Interviewer: The target is the phosphocarrier protein HPr from Halanaerobium: MINAFYISEDKNNYPFQTNQEEMKGGKNLKSCLIELKNKTGLHARPASQFVSEAKNYESEVEIGKDNRSVNAKSIMGLMTLEASYGDKIKLIVNGNDEDKALKELAELVKSFE

The starting binder is a nanobody, numbered sequentially along its chain: QVQLVETGGGLVQAGGSLRLSCAASGSISSVKSIGWFRQAPGKEREFVATIVWRAGNTYYADSVKGRFTISRDNGKNMVYLQMHSLKPEDTAIYYCAASLRFFSLAADQYPYWGQGTQVTVSS

The predicted pose of the binder on its target:
Amino acid sequence: MINAFYISEDKNNYPFQTNQEEMKGGKNLKSCLIELKNKTGLHARPASQFVSEAKNYESEVEIGKDNRSVNAKSIMGLMTLEASYGDKIKLIVNGNDEDKALKELAELVKSFE
Amino acid sequence: QVQLVETGGGLVQAGGSLRLSCAASGSISSVKSIGWFRQAPGKEREFVATIVWRAGNTYYADSVKGRFTISRDNGKNMVYLQMHSLKPEDTAIYYCAASLRFFSLAADQYPYWGQGTQVTVSS
């Protein structure tokens, strides 16, 4: 979330605003939420396929589930997430090719059978 | 390789306000998020708030939403927790912690921790 409210001269009350000292790269992270519809979720072959494809992008790639996230370019990391059929995962990308990475990796997840 | 130092704790009356600061130093280029956790006596350490260092996205525990605000100053490598409308149940040691992940509410995903600062809210 980008928290920006502000507004009054009484700065102690505020949930905030534009804070001039805060930011150099203040855009939101690129992410999307995907429900896993394939029987195995992100285990076994789908997990290895995802890691392999994610490694083709310069961007950092993470997958989150519940309160945790993992490096999605690590098969061990991805397997510890235990993402299964019906789970909602958050695909998070950050880097120079983040738009392409997000699109292609989301399509890959949705393509698993 | 990441050092975190908290300041700003203290005693405050219920309903009052306090601002905690966390100074980050060392090998901070790999840090993706910095957050605050707290631990009251006899309880487990609990998540309070976290901010994604570069992007500025913030996340809060439900118990503090609307009362606490996390912010950062990347130029000074500082993260702040502004606390308003403090309650006795906010009494705890508050820890600053740094993670190599963009998102985590789980303490075990934070490899770096400060020493903590005591916040005590009296009735």

Where do they meet?

Designer: Mainly at the target's strand residues E60, E62 and R68 to V70, and its loop residues L29 and N67. The binder's CDR3 makes most of the contacts, CDR2 rests on L29, and K32 in CDR1 pairs with both glutamates. All structures and shifts in binding here are predictions, not measurements.

Interviewer: Is L105M, in the binder's CDR3, expected to increase affinity?

Designer: No; essentially no change is expected. Like leucine, methionine packs on target N67 and keeps their backbone hydrogen bond. The pose shifts and binder R101 leaves target V70, but the starting design remains the current lead.

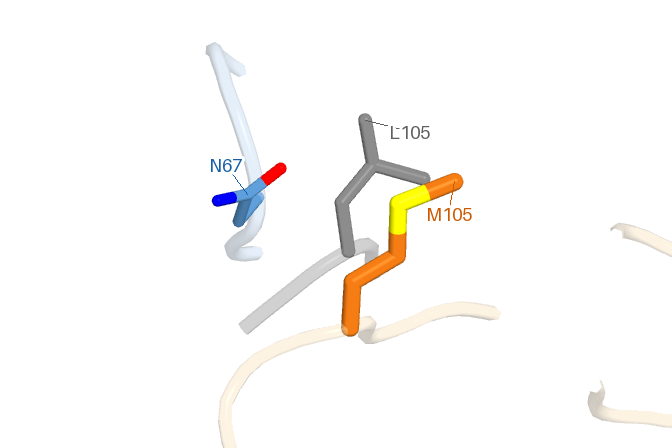
L105M beside target N67, with the old side chain gray, the new one orange and target residues blue. Only one of the repeated predictions is pictured each time, with dashes for its possible hydrogen bonds; some don't hold up in repeat predictions, and the text doesn't count them.

Interviewer: Tell me if N57L, in CDR2, compromises binding.

Designer: No, predicted binding is intact. Asparagine only grazes target K27, N28 and L29, so there may be little to lose. Leucine's placement is uncertain, and the change is not kept.

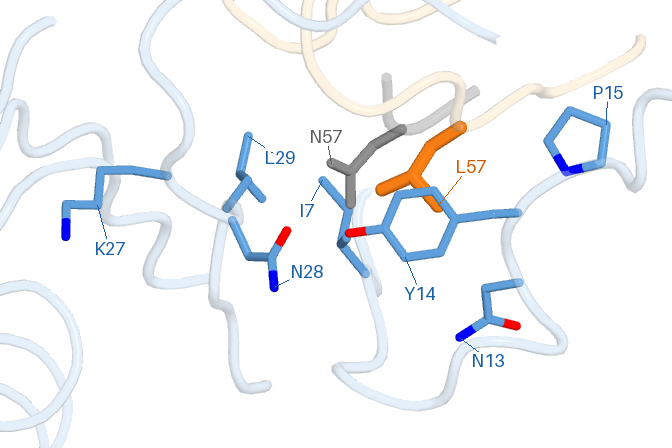
N57L with target residues including K27, N28 and L29.

Interviewer: Should I expect F103D, in CDR3, to leave binding intact, or change it?

Designer: Expect a change for the worse. Phenylalanine lies against target N67, with a backbone hydrogen bond to target S69. The candidate has no reliable pose, but a small, charged aspartate probably cannot replace the ring's packing.

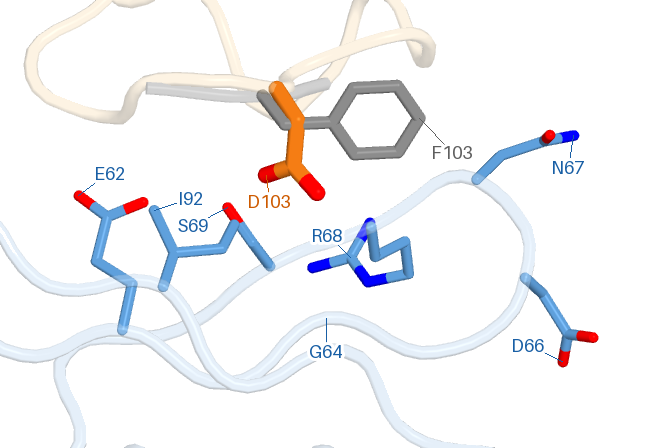
F103D laid onto the earlier pose, with target residues including E62, N67 and S69.

Interviewer: Does L105H raise, lower or preserve binding?

Designer: It lowers predicted binding. Leucine's contacts with target N67 give way to an uncertain pose. A rigid, polar ring may fit poorly where leucine and methionine both serve.

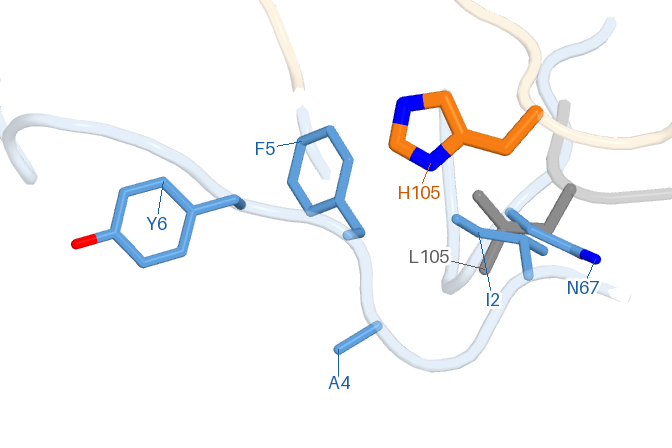
L105H with target I2, A4, F5, Y6 and N67.

Interviewer: Characterise the outcome of L105I.

Designer: Impaired binding is predicted, again without a dependable pose. Isoleucine is as hydrophobic as leucine but branches next to the backbone, which might disturb the hydrogen bond to target N67.

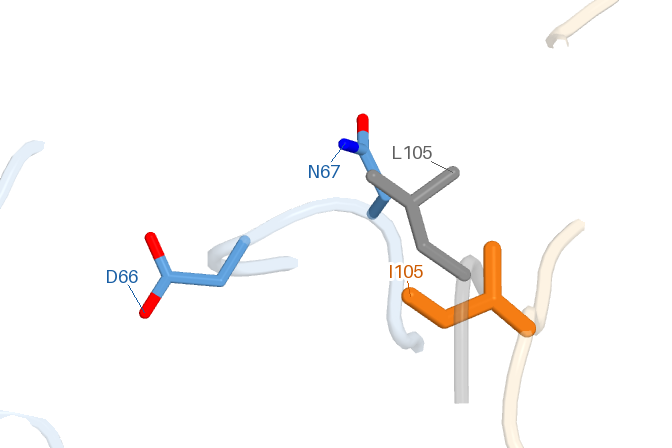
L105I with target D66 and N67.

Interviewer: Is L100R, in CDR3, expected to increase affinity?

Designer: No; it should stay about the same. Leucine only brushes target E62. Arginine could in principle pair with that glutamate, but its placement is unresolved, and the current lead stands.

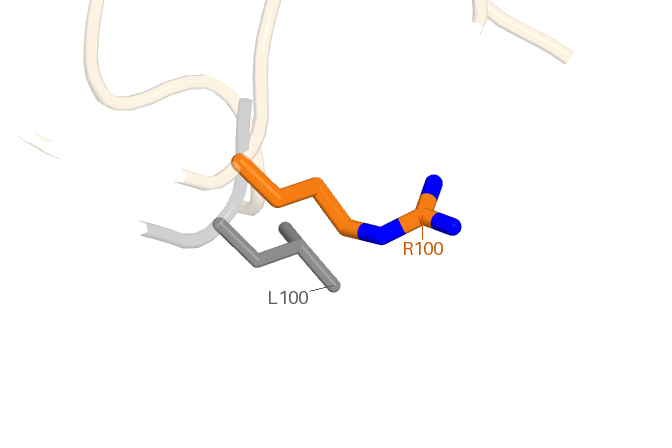
L100R, with no target residue close enough to draw.

Interviewer: Does R101L, next along the loop, compromise binding?

Designer: It doesn't; it strengthens predicted binding, and this candidate becomes the current lead. Arginine packs on target E62 and V70 without forming a salt bridge. Leucine covers the same residues, plausibly with less cost in lost water and flexibility. The pose shifts, and binder F102 leaves target I92.

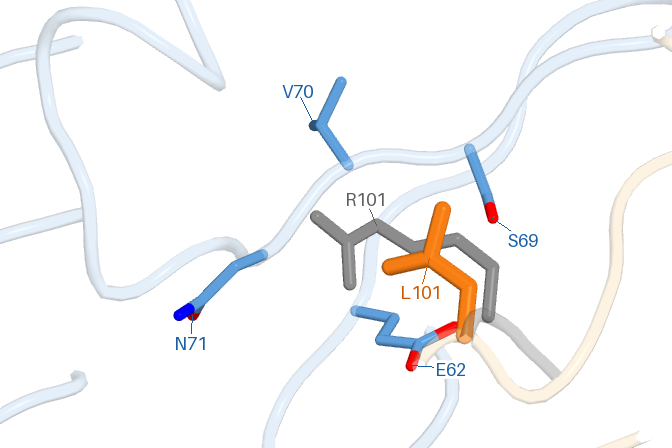
R101L with target E62, S69, V70 and N71.

Interviewer: Should I expect L100H to leave binding intact, or change it?

Designer: Expect it to stay intact. Histidine skims target E62 as leucine does. In a shifted pose, binder F102 regains target I92 and binder A106 forms a backbone hydrogen bond with target N67, but the current lead is not displaced.

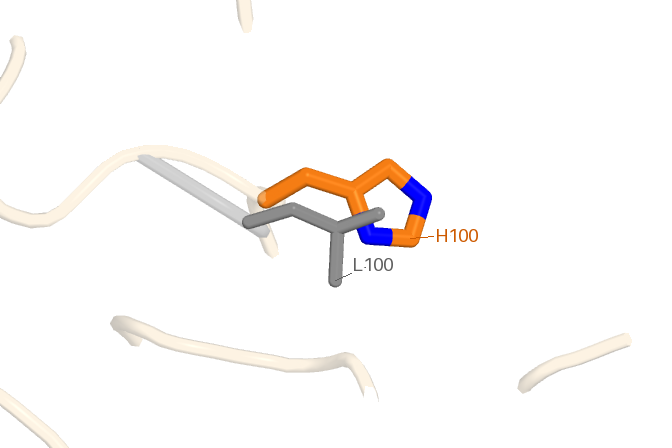
L100H, with no target residue in drawing range.

Interviewer: Does D108N, in CDR3, raise, lower or preserve binding?

Designer: It lowers predicted binding sharply. Aspartate forms a salt bridge with target R68, and the candidate has no trustworthy pose. Asparagine is nearly the same shape but neutral, so the charge is probably what matters.

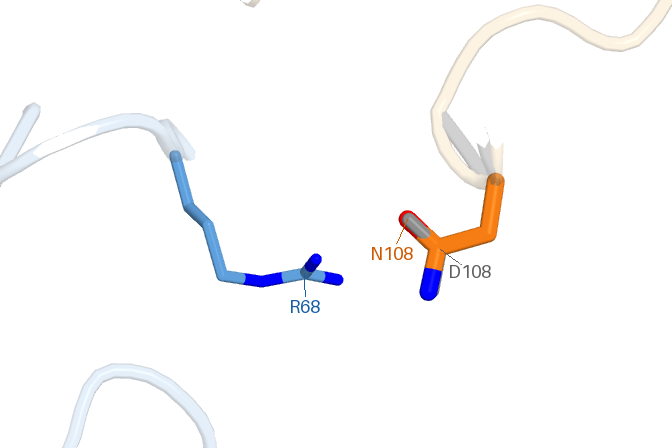
D108N laid onto the earlier pose, with target R68.

Interviewer: Characterise the outcome of V52K, in CDR2.

Designer: Severely impaired binding is predicted. In the current lead, valine nestles against target F16 and L29. Lysine's placement is uncertain, but a long, charged side chain likely suits that hydrophobic patch badly.

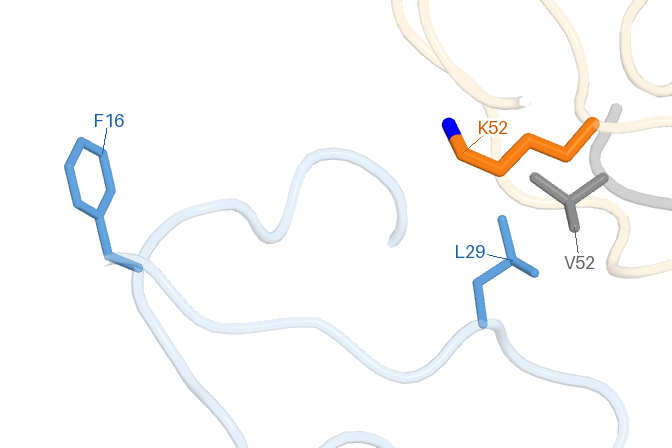
V52K with target F16 and L29.

Interviewer: Is A55G, also in CDR2, expected to increase affinity?

Designer: No; little difference is expected. Alanine's packing on target L29 gives way to a backbone hydrogen bond with target K27. As the pose shifts, binder N57 engages target N28 and L29, while binder K32 loses its salt bridge to target E62. These may cancel, and alanine stays.

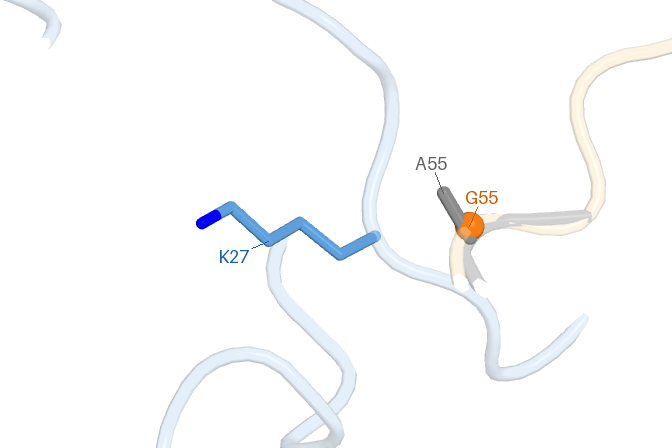
A55G with target K27, the old binder laid onto the new pose.

Interviewer: Tell me if L100F compromises binding.

Designer: No, predicted binding holds. The ring makes only the same glancing contact with target E62, although the pose moves and binder N57 meets target M23. The change is not kept.

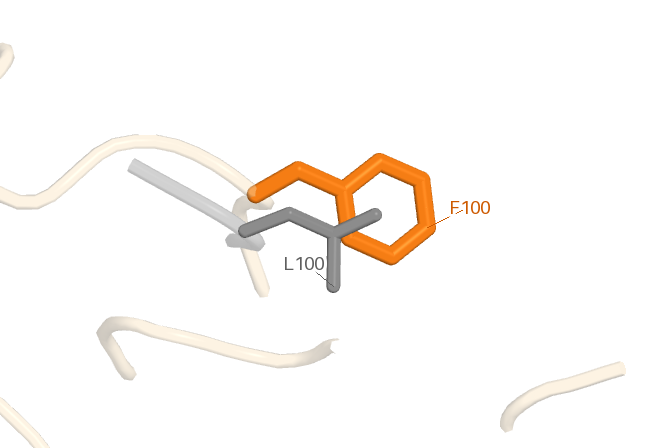
L100F, with no target residue near enough to show.

Interviewer: Should I expect N57Q to leave binding intact, or change it?

Designer: Expect it to remain intact. Asparagine rests on target F16 in the current lead, whereas the longer glutamine packs on target N28 and hydrogen-bonds to the backbone of target L29. Binder F103 loses target F16 as the pose shifts. It looks like an even trade, and asparagine stays.

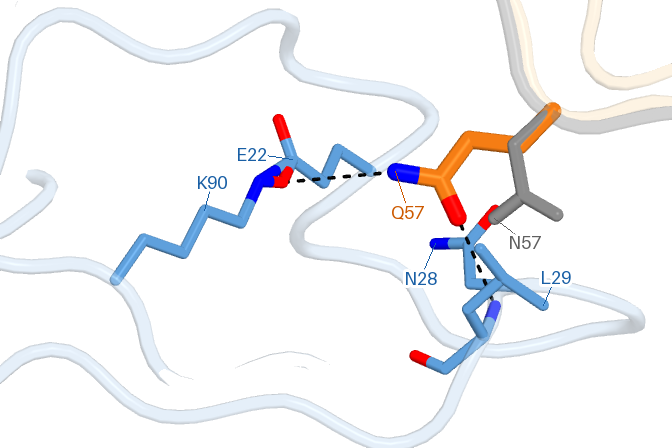
N57Q with target E22, N28, L29 and K90, the old binder laid onto the new pose.

Interviewer: Does G56R, in CDR2, raise, lower or preserve binding?

Designer: It raises predicted binding, and joins R101L in the current lead. Glycine has no steady contact, while arginine reaches a target loop, packing on M23 and G26 and hydrogen-bonding to the G26 backbone. The pose shifts, bringing binder N57 against target N28 with a hydrogen bond to the L29 backbone. A long hydrogen-bond donor seems well suited to this loop's backbone.

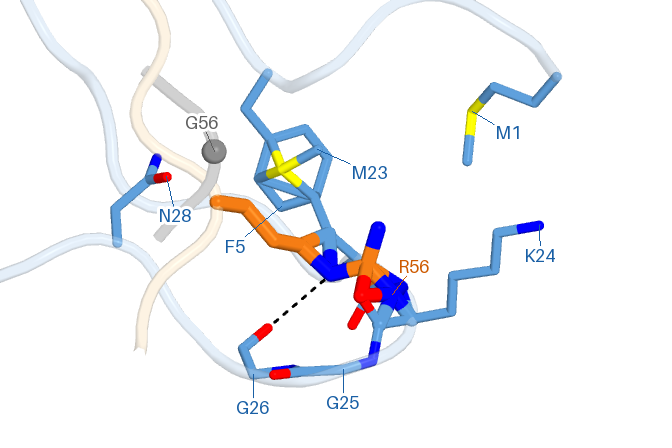
G56R with target residues including M23, G25, G26 and N28.

Interviewer: Characterise the outcome of N57D.

Designer: Improved binding is predicted, so it enters the current lead. Aspartate keeps asparagine's contact with target N28 and hydrogen bond to the L29 backbone, and also packs on L29. Binder F103 gains a backbone hydrogen bond to target E62. A carboxylate may accept the L29 hydrogen bond more strongly than an amide does.

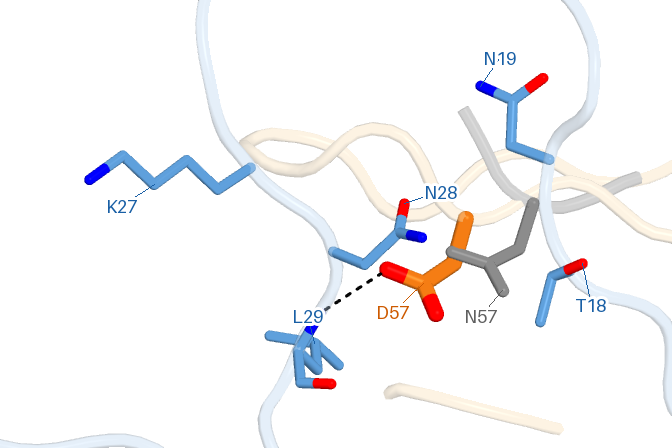
N57D with target T18, N19, K27, N28 and L29.

Interviewer: On this background, is L100R expected to increase affinity?

Designer: No; no real change is expected. The pose shifts, but arginine, like leucine, only grazes target E62 and forms no salt bridge. Leucine stays.

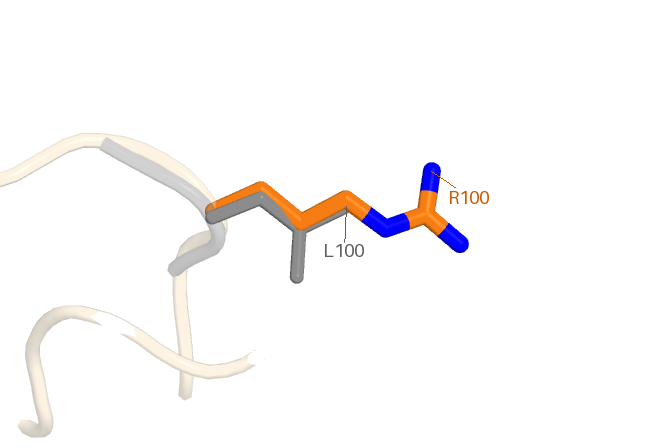
L100R on the updated binder, with no target residue close enough to draw.

Interviewer: Does I34M, in CDR1, compromise binding?

Designer: No, predicted binding is intact. Neither side chain has a steady contact with the target, so this hydrophobic swap has little to act on and is not kept.

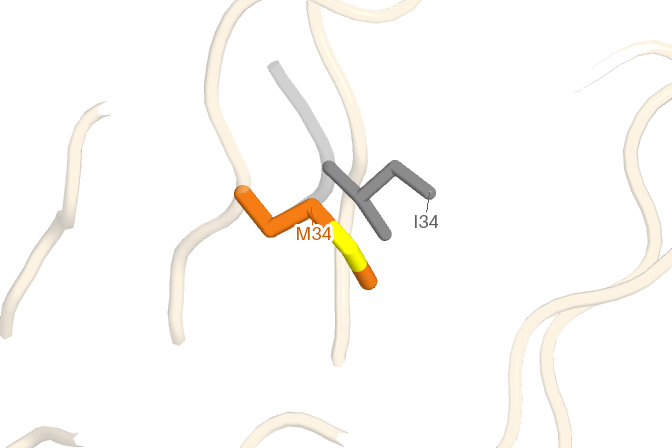
I34M, with no target residue in drawing range.

Interviewer: Should I expect L105N to leave binding intact, or change it?

Designer: Expect a large change for the worse. Asparagine keeps leucine's contacts with target N67, but the pose shifts. Binder F102 and F103 gain target I92, and F103 pairs its backbone with that of target S69 while losing its hydrogen bond to target E62. Binder A106 loses its packing on target R68, and binder D108 loses its salt bridge to the same arginine. Leucine may help hold CDR3 in position to grip R68.

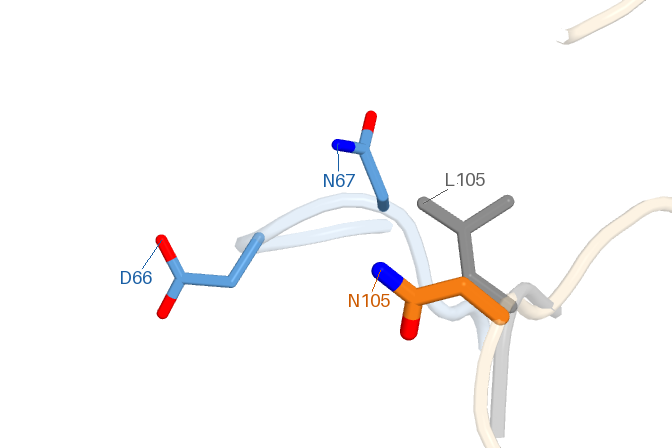
L105N with target D66 and N67, the old binder laid onto the new pose.

Interviewer: Which design comes out best overall?

Designer: The one carrying R101L, G56R and N57D: QVQLVETGGGLVQAGGSLRLSCAASGSISSVKSIGWFRQAPGKEREFVATIVWRARDTYYADSVKGRFTISRDNGKNMVYLQMHSLKPEDTAIYYCAASLLFFSLAADQYPYWGQGTQVTVSS

It is predicted to bind far better than the start, with a confidently modelled interface. In that model, binder R56 also forms a salt bridge with target E22, and framework R72 hydrogen-bonds to the backbone of target G25.

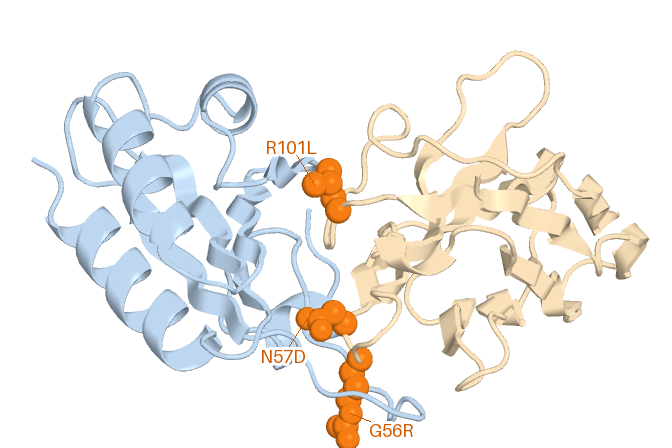
The final complex, with the target pale blue, the binder pale orange and side chains that differ from the start as orange spheres.

Interviewer: What does this target want from a binder?

Designer: In CDR3, the predictions favor a negative charge at 108 facing target R68, leucine over arginine at 101 against target E62 and V70, and the aromatic ring at 103. Position 105, beside target N67, does best with leucine or methionine, which are nonpolar and unbranched next to the backbone. Binder K32, F102 and Q109 also hold the interface, though no candidate changes them.

In CDR2, they favor a small hydrophobic residue at 52 against target L29, arginine at 56 reaching the target loop from E22 to K27, and, alongside that arginine, aspartate at 57 bonding to the L29 backbone.

The changes tried at binder positions 34, 55 and 100 make little predicted difference. The predictions argue against aspartate at 103 and histidine or isoleucine at 105, and most strongly against lysine at 52, asparagine at 105 and removing the charge at 108.